# Reading side-chain swaps in a nanobody against an AlpA family regulator

The target is a small bacterial protein from the AlpA family of transcriptional regulators. The site of interest spans helices and neighboring loops, with a mix of nonpolar and charged side chains.

Target sequence: MYLEENKTKEDYKRDLSNTKVLRMKELPDVVGAKSSTIYTWIREGKFPAPKKMQRISIWDKDVVENWVAEKLAS

The binder is a nanobody of 122 residues, numbered sequentially along the chain and not by an antibody scheme.

Starting binder: QVQLQESGGGLVQAGGSLRLSCAAAGRTSRIDVEGWFRQAPGKEREFVGTMFMLLSYAYYADSVKGRFIISRDNAKNTVYLQMNSLKPEDTAVYYCAAMRFRYRSKKFKTYWGQGTQVTVSS

In silico complex, binder last:
Amino acid sequence: MYLEENKTKEDYKRDLSNTKVLRMKELPDVVGAKSSTIYTWIREGKFPAPKKMQRISIWDKDVVENWVAEKLAS
Amino acid sequence: QVQLQESGGGLVQAGGSLRLSCAAAGRTSRIDVEGWFRQAPGKEREFVGTMFMLLSYAYYADSVKGRFIISRDNAKNTVYLQMNSLKPEDTAVYYCAAMRFRYRSKKFKTYWGQGTQVTVSS
Repeated sequence: MYLEENKTKEDYKRDLSNTKVLRMKELPDVVGAKSSTIYTWIREGKFPAPKKMQRISIWDKDVVENWVAEKLAS
Repeated sequence: QVQLQESGGGLVQAGGSLRLSCAAAGRTSRIDVEGWFRQAPGKEREFVGTMFMLLSYAYYADSVKGRFIISRDNAKNTVYLQMNSLKPEDTAVYYCAAMRFRYRSKKFKTYWGQGTQVTVSS
């Protein structure tokens, strides 16, 4: 999906219900933090490391969701 | 500060339904993630489900999948937990929690409600 020139991110609903993996472009909306912050957490061992598929980093959606649930609990 | 208040708890027979509400008051800044937890007497607090607010999408603990549904009313700034096909083992105090990322501190701030009792009789 791409954003039209005149729309904000809140004007778009991403459909993640049918996906089992996430890419960095999707993580900020799932995690509630900017990508730069998430990269820092990965470097510090505070966020699940990606799997590399060719040149692309991916995350299992359930792993990220469990991470978020743990942060809510703490 | 965000203040969360659960409501809608009570006594219900097994197989019944109940809807919990979690209303946010005070600062109404964007909340990125809201979730539900529960705690039965003598047990640790257990995850129930989470809604990702921007995506309007939720996921659930295995024990409640297919029976519980999280939804949101943006106009009322309220999140609901619809609990169907209730079992005695669902008896617990139910808590809502909300989380917002604070960019200046680079930390999440988590807010908890006071809890509402749900009792499911056999």

Every structure and outcome here is computed, not measured. All swaps are in the binder, and each step is compared with the current lead, the best design so far. That is initially the starting design, which the calculation cannot place reliably on the target.

## 1. Positions 34, 35 and 99

What comes of E to Q at position 34 and G to E at position 35, in CDR1, with M to F at position 99 in CDR3? None of the old residues has known contacts.

The calculation disfavors the trio. The placement stays uncertain, so no single swap can be blamed.

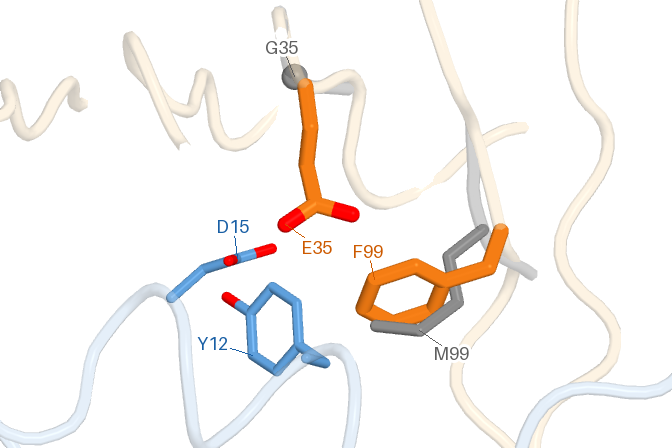
M to F at 99 and G to E at 35 near the target's Y12 and D15, with the old binder laid onto the new pose, old side chains gray, new ones orange and target residues blue. The close-ups each come from a single predicted structure, whose polar contacts are dashed; the discussion ignores those that don't recur across predictions.

## 2. Positions 97, 98 and 101

How does CDR3 take A to E at positions 97 and 98, plus F to Y at position 101? Again, the old residues have no established partners.

The set is predicted to be harmful, and no dependable pose emerges. Two adjacent acids may be hard to accommodate at the loop's base.

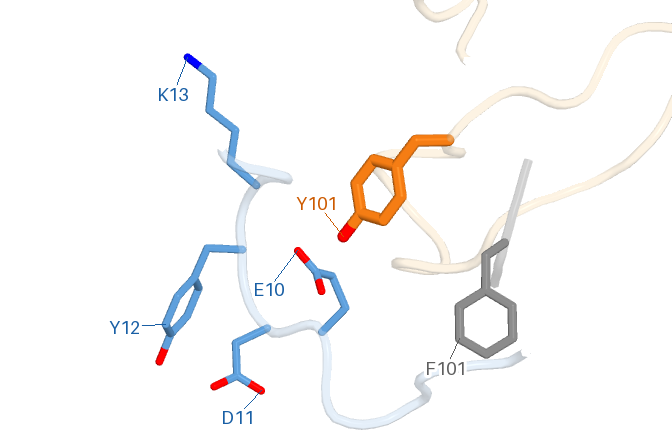
F to Y at 101 with the target's E10, D11, Y12 and K13, the old binder laid onto the new pose.

## 3. Positions 35, 59 and 101

What about G to N at position 35, Y to K at position 59 in CDR2, and F to M at position 101, all at sites without known contacts?

This combination is disfavored. It removes two aromatic rings, but without a trustworthy complex their role cannot be read.

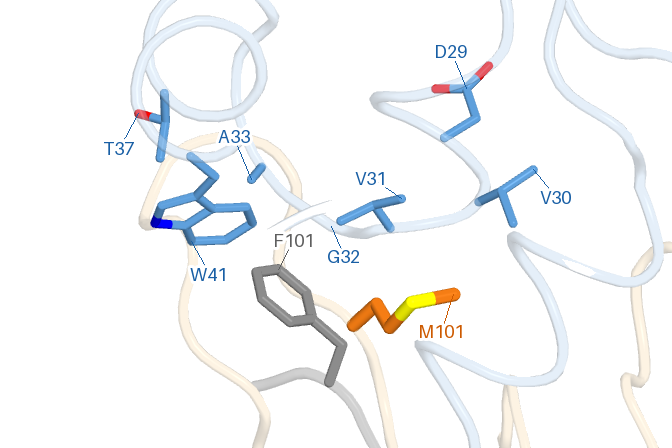
F to M at 101 with target residues including A33, T37 and W41.

## 4. Position 55

Does L to Y at position 55 in CDR2 matter? The leucine has no assigned partner.

The swap is predicted to be harmless but no help. The binder still lacks a settled position, and the starting design remains the current lead.

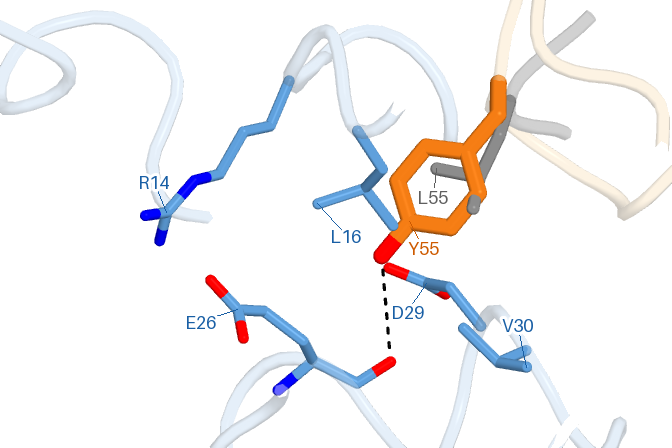
L to Y at 55 with target residues including L16, D29 and V30.

## 5. Positions 35, 106 and 108

What follows from G to V at position 35, with K to M at position 106 and F to Y at position 108 in CDR3? What the old residues touch is unknown.

The calculation disfavors them together. No reliable interface appears that could separate their effects.

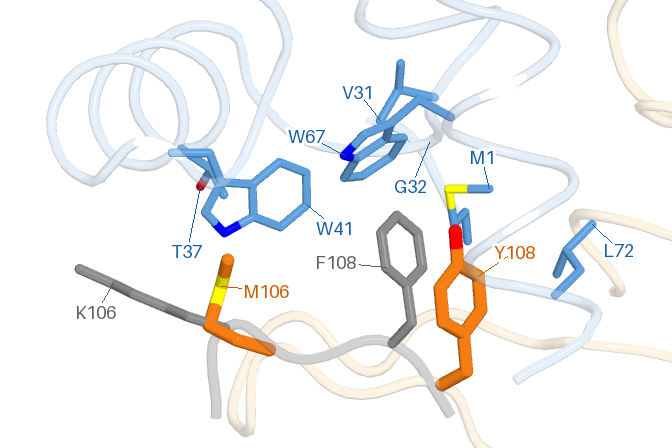
F to Y at 108 and K to M at 106 with target residues including V31, W41 and W67.

## 6. Position 110

How does T to M at position 110 fare, at a CDR3 site with no contacts yet defined?

Methionine is predicted to be harmful. It gives up a hydroxyl and a branched shape, though the pose is too uncertain to show whether either matters.

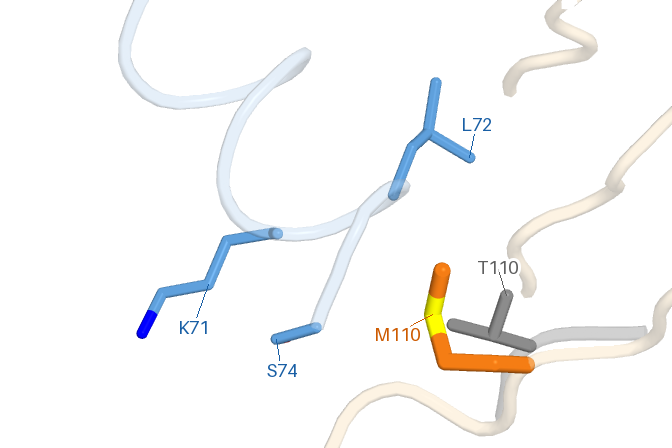
T to M at 110 with the target's K71, L72 and S74.

## 7. Position 35

What does G to F at position 35 do alone, putting a ring in place of a glycine with no known partner?

It is disfavored, and the binder remains unplaced. Every variant replacing this glycine has fallen behind, which may mean there is little room here, although only this step isolates the position.

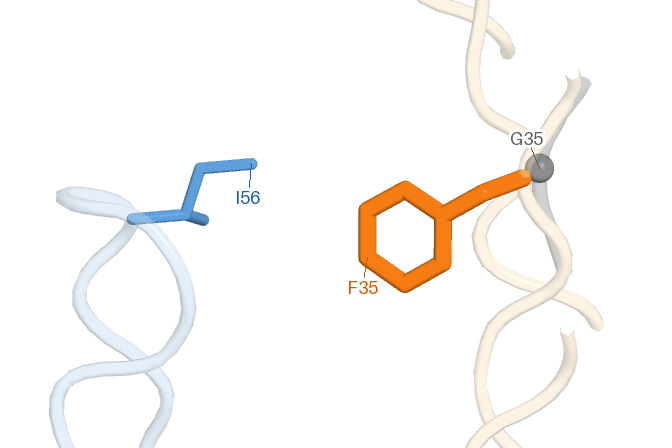
G to F at 35 with the target's I56, the old binder laid onto the new pose.

## 8. Position 32

What happens with D to V at position 32 in CDR1? The aspartate has no established contacts.

The calculation strongly favors valine, and this design becomes the current lead. A credible complex appears, with the binder's V32 against the target's G32. Burying a carboxylate is costly, so a nonpolar residue probably lets the loop settle onto this uncharged patch.

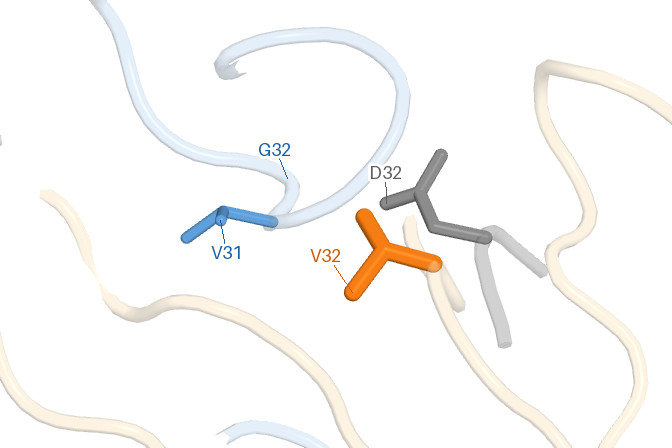
D to V at 32 with the target's V31 and G32.

## 9. Positions 33, 98 and 101

What of V to I at position 33, A to G at position 98 and F to N at position 101? The binder's V33 rests on the target's V68 and L72, its A98 grazes L72, and its F101 covers A33, T37 and W41.

The set is predicted to be harmful. The binder's I33 and G98 keep the same partners, while N101 trades the ring's contacts for a hydrogen bond to the target's G32 backbone. The binder's K106 backbone also bonds to the target's W41, and its Y59 leaves the target's N66. The new bonds may not repay the lost nonpolar contact.

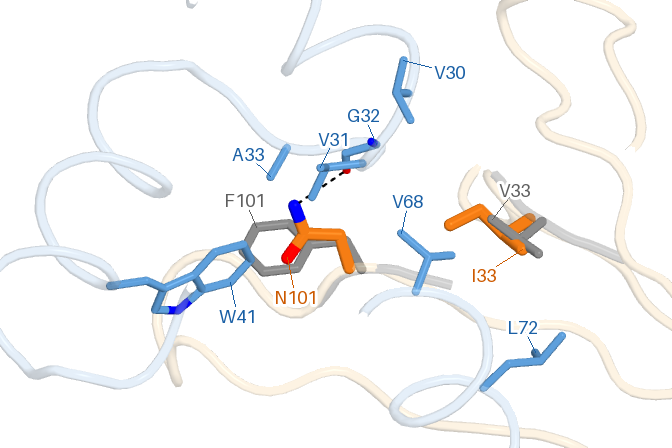
F to N at 101 and V to I at 33 with target residues including G32, W41, V68 and L72.

## 10. Position 55

How does L to F at position 55 fare, now that the leucine sits against the target's L16, D29 and V30?

Phenylalanine is strongly disfavored, and the pose becomes unreliable. A rigid ring may not fit the leucine's space in this arrangement, though there are no new contacts to confirm it.

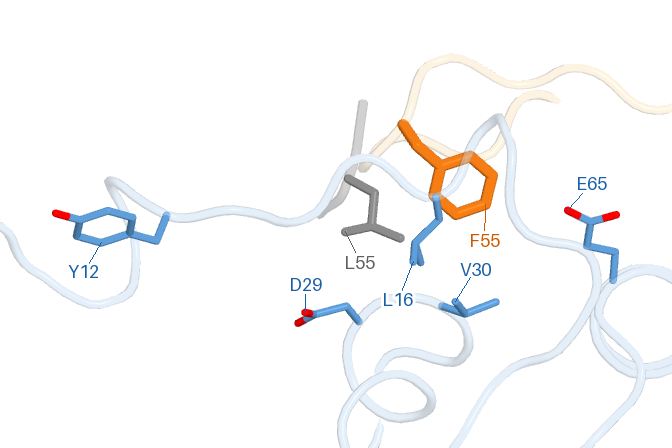
L to F at 55 with target residues including L16, D29 and V30.

## 11. Positions 99, 101 and 110

What results from M to T at position 99, F to V at position 101 and T to F at position 110? The methionine touches the target's K71 and L72, and the phenylalanine its A33, T37 and W41. The threonine leans on the target's L72 and hydrogen-bonds to its backbone.

Together they are predicted to be very harmful, leaving no dependable complex. Shrinking two nonpolar side chains while removing a hydroxyl plausibly disturbs too many CDR3 contacts at once.

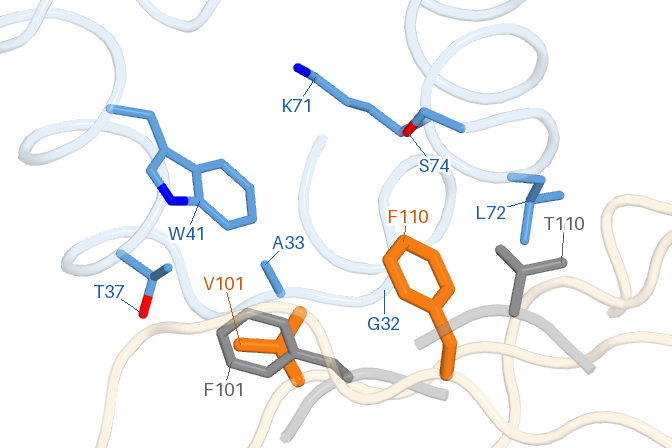
F to V at 101 and T to F at 110 with target residues including W41, K71 and L72.

## 12. Positions 32, 52 and 55

What about V to L at position 32, F to A at position 52 in CDR2, and L to Y at position 55? On the target, the valine touches G32, the phenylalanine V30, E65 and V68, and the leucine L16, D29 and V30.

The combination is strongly favored and becomes the current lead, in a shifted pose. The binder's L32 reaches the target's A33 and W41, its A52 touches only V30, and its Y55 lies on P28 and D29. The binder's L54 moves from the target's D29 to G32 and A33, and its Y57 gains L16. Its Y57 bond to the target's E65 and Y59 contact with N66 are lost.

A smaller residue at 52 may let CDR2 reseat, giving a ring at 55 room it lacked in step 10. No swap earns the credit alone, and tyrosine made little difference in step 4.

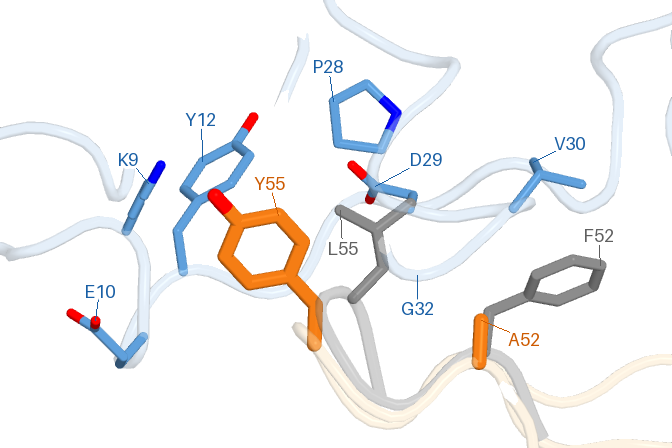
L to Y at 55 and F to A at 52 with target residues including P28, D29 and V30, the old binder laid onto the new pose.

## 13. Positions 52, 101 and 108

What follows from A to L at position 52, with F to Y at positions 101 and 108? The binder's A52 touches the target's V30, its F101 meets W41 and K46, and its F108 meets W41, W67 and K71.

The calculation disfavors this by a wide margin, and the pose moves. The binder's L52 now touches the target's E65, and its Y101 touches G32, A33 and W41. Its Y108 keeps the old partners and hydrogen-bonds to the target's V31 backbone. However, the binder's L32 loses the target's A33 and W41, and its V33 loses V68, suggesting that CDR1 is displaced.

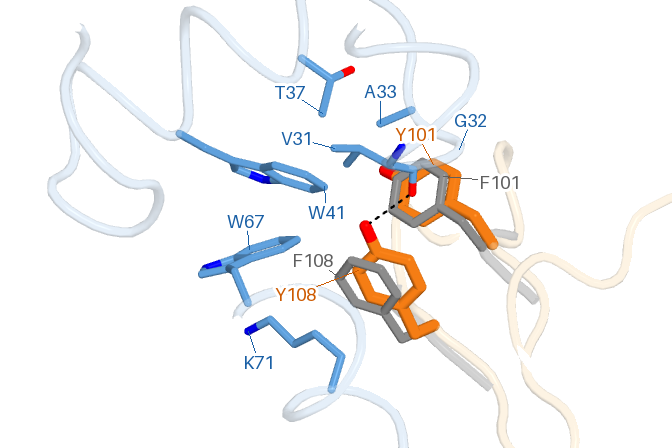
F to Y at 108 and 101 with target residues including V31, W41 and W67, the old binder laid onto the new pose.

## 14. Position 108

What does F to Y at position 108 do by itself, where the ring contacts the target's W41, W67 and K71?

It is predicted to be harmful. Tyrosine keeps those neighbors and again bonds to the target's V31 backbone, but the pose shifts. The binder's L32 slides from the target's A33 and W41 to V31 and G32, while its A52 loses V30 and its T50 gains A69. Accommodating the hydroxyl seems to cost more than the bond returns.

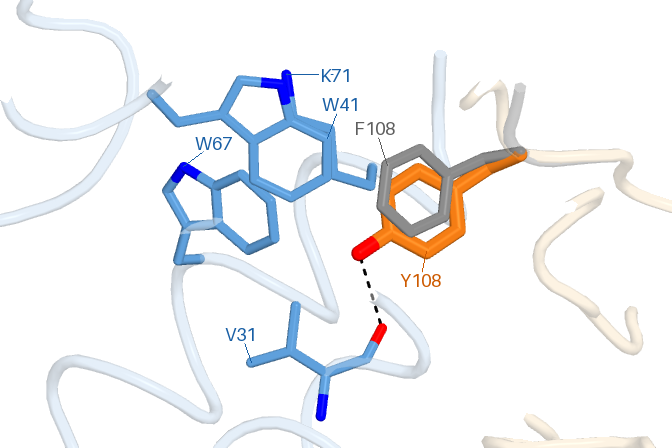
F to Y at 108 with the target's V31, W41, W67 and K71, the old binder laid onto the new pose.

## 15. Positions 52, 57 and 101

How do A to L at position 52, Y to S at position 57 and F to Y at position 101 fare? On the target, the alanine touches V30, the tyrosine L16, D29 and V30, and the phenylalanine W41 and K46.

They are strongly disfavored. In a shifted pose, the binder's L52 meets the target's V30 and V31, its Y101 meets T37 and W41, and its S57 only brushes D29. Losing the broad ring at 57 probably contributes.

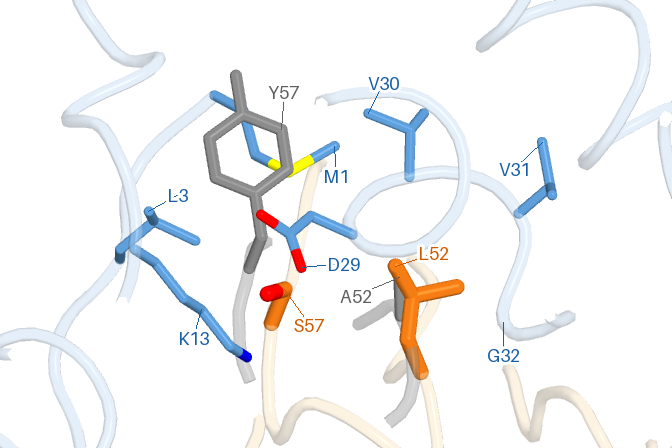
A to L at 52 and Y to S at 57 with target residues including D29, V30 and V31.

## 16. Positions 52, 101 and 103

What if A to L at position 52 and F to Y at position 101 come with Y to H at position 103 in CDR3? The first two residues contact the target's V30 and its W41 and K46 respectively, while the third skims T37.

This set is predicted to be very harmful. The binder's L52 stays on the target's V30, its H103 settles on T37, and its Y101 touches T37 and W41 and hydrogen-bonds to K46. Its Y57 regains the bond to the target's E65, but its L54 loses G32 and A33 and its Y55 loses P28. Bulk at 52 may unseat CDR2, though leucine there is never tested apart from tyrosine at 101.

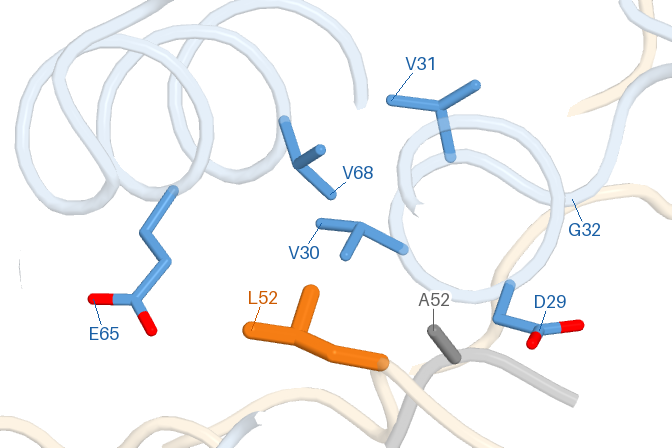
A to L at 52 with target residues including V30, E65 and V68.

## 17. Positions 57, 59 and 108

What comes of Y to W at position 57, Y to E at position 59 and F to V at position 108? The binder's Y57 covers the target's L16, D29 and V30, and its F108 meets W41, W67 and K71. Its Y59 touches the target's V30, E65 and V68 and bonds to the V30 backbone.

The calculation strongly disfavors the set and can no longer place the binder reliably. Three well-connected rings change at once, and the new glutamate could be repelled by the target's E65.

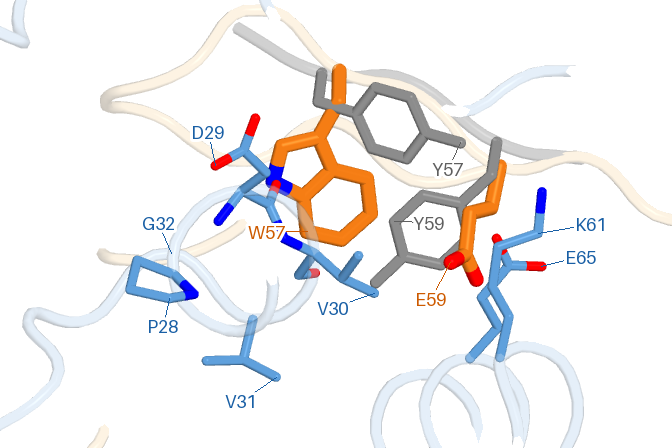
Y to W at 57 and Y to E at 59 with target residues including D29, V30 and E65, the variant laid onto the earlier design's pose.

## 18. Position 32

How does L to P at position 32 fare, where the leucine rests on the target's A33 and W41?

Proline is predicted to be very harmful. It touches only the target's G32, and the binder's F101 loses the target's K46. Valine was favored with that same lone contact in an earlier background, so proline's restricted backbone may matter as well as its shorter reach.

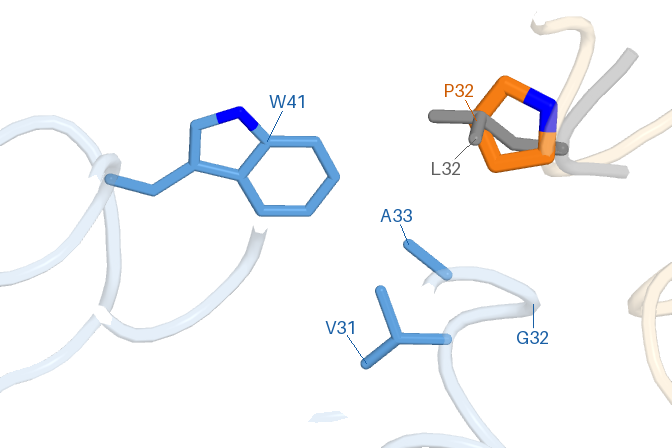
L to P at 32 with the target's V31, G32, A33 and W41.

## What this target wants from a binder

The best design comes from step 12. It carries D to L at position 32, F to A at position 52 and L to Y at position 55, is strongly favored over the start, and has a confidently predicted interface.

Final binder: QVQLQESGGGLVQAGGSLRLSCAAAGRTSRILVEGWFRQAPGKEREFVGTMAMLYSYAYYADSVKGRFIISRDNAKNTVYLQMNSLKPEDTAVYYCAAMRFRYRSKKFKTYWGQGTQVTVSS

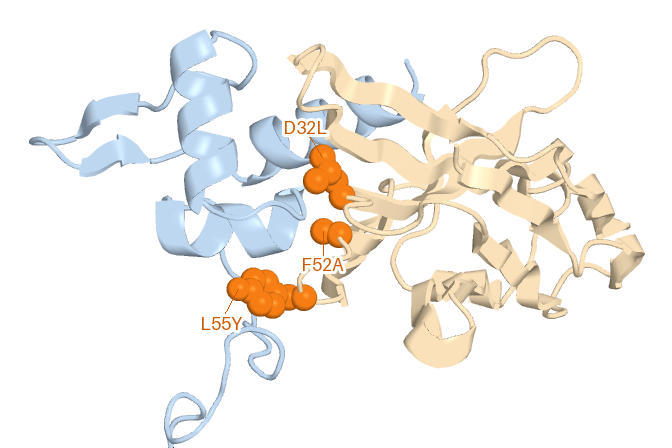
The whole final complex, with the target pale blue, the binder pale orange and side chains that differ from the start as orange spheres.

The predictions favor a nonpolar residue at binder position 32, with leucine reaching the target's A33 and W41. In CDR2 they favor small A52 together with Y55 over the target's P28 and D29. The binder's L54, Y57 and Y59 complete that side, with Y59 bonding to the target's V30 backbone.

In CDR3, the favored design flanks the target's W41 with F101 and F108, and pairs K106 with the target's E44 in a salt bridge. The binder's V33, F37, A97, M99 and T110 surround the target's L72, with T110 bonding to the backbone of K71 and L72. From the framework, F47 touches the target's A69, W112 touches A73, and R45 bonds to the A73 backbone. Many of these roles rest on modelled contacts alone.

Single swaps argue against aspartate or proline at 32, tyrosine at 108 and phenylalanine at 55 while F52 remains, and, in the starting design, against phenylalanine at 35 and methionine at 110. Grouped swaps suggest, less firmly, avoiding leucine at 52 and keeping the rings at 57, 59 and 101. Overall, the predictions favor well-fitted nonpolar contact over added hydrogen bonds that displace it.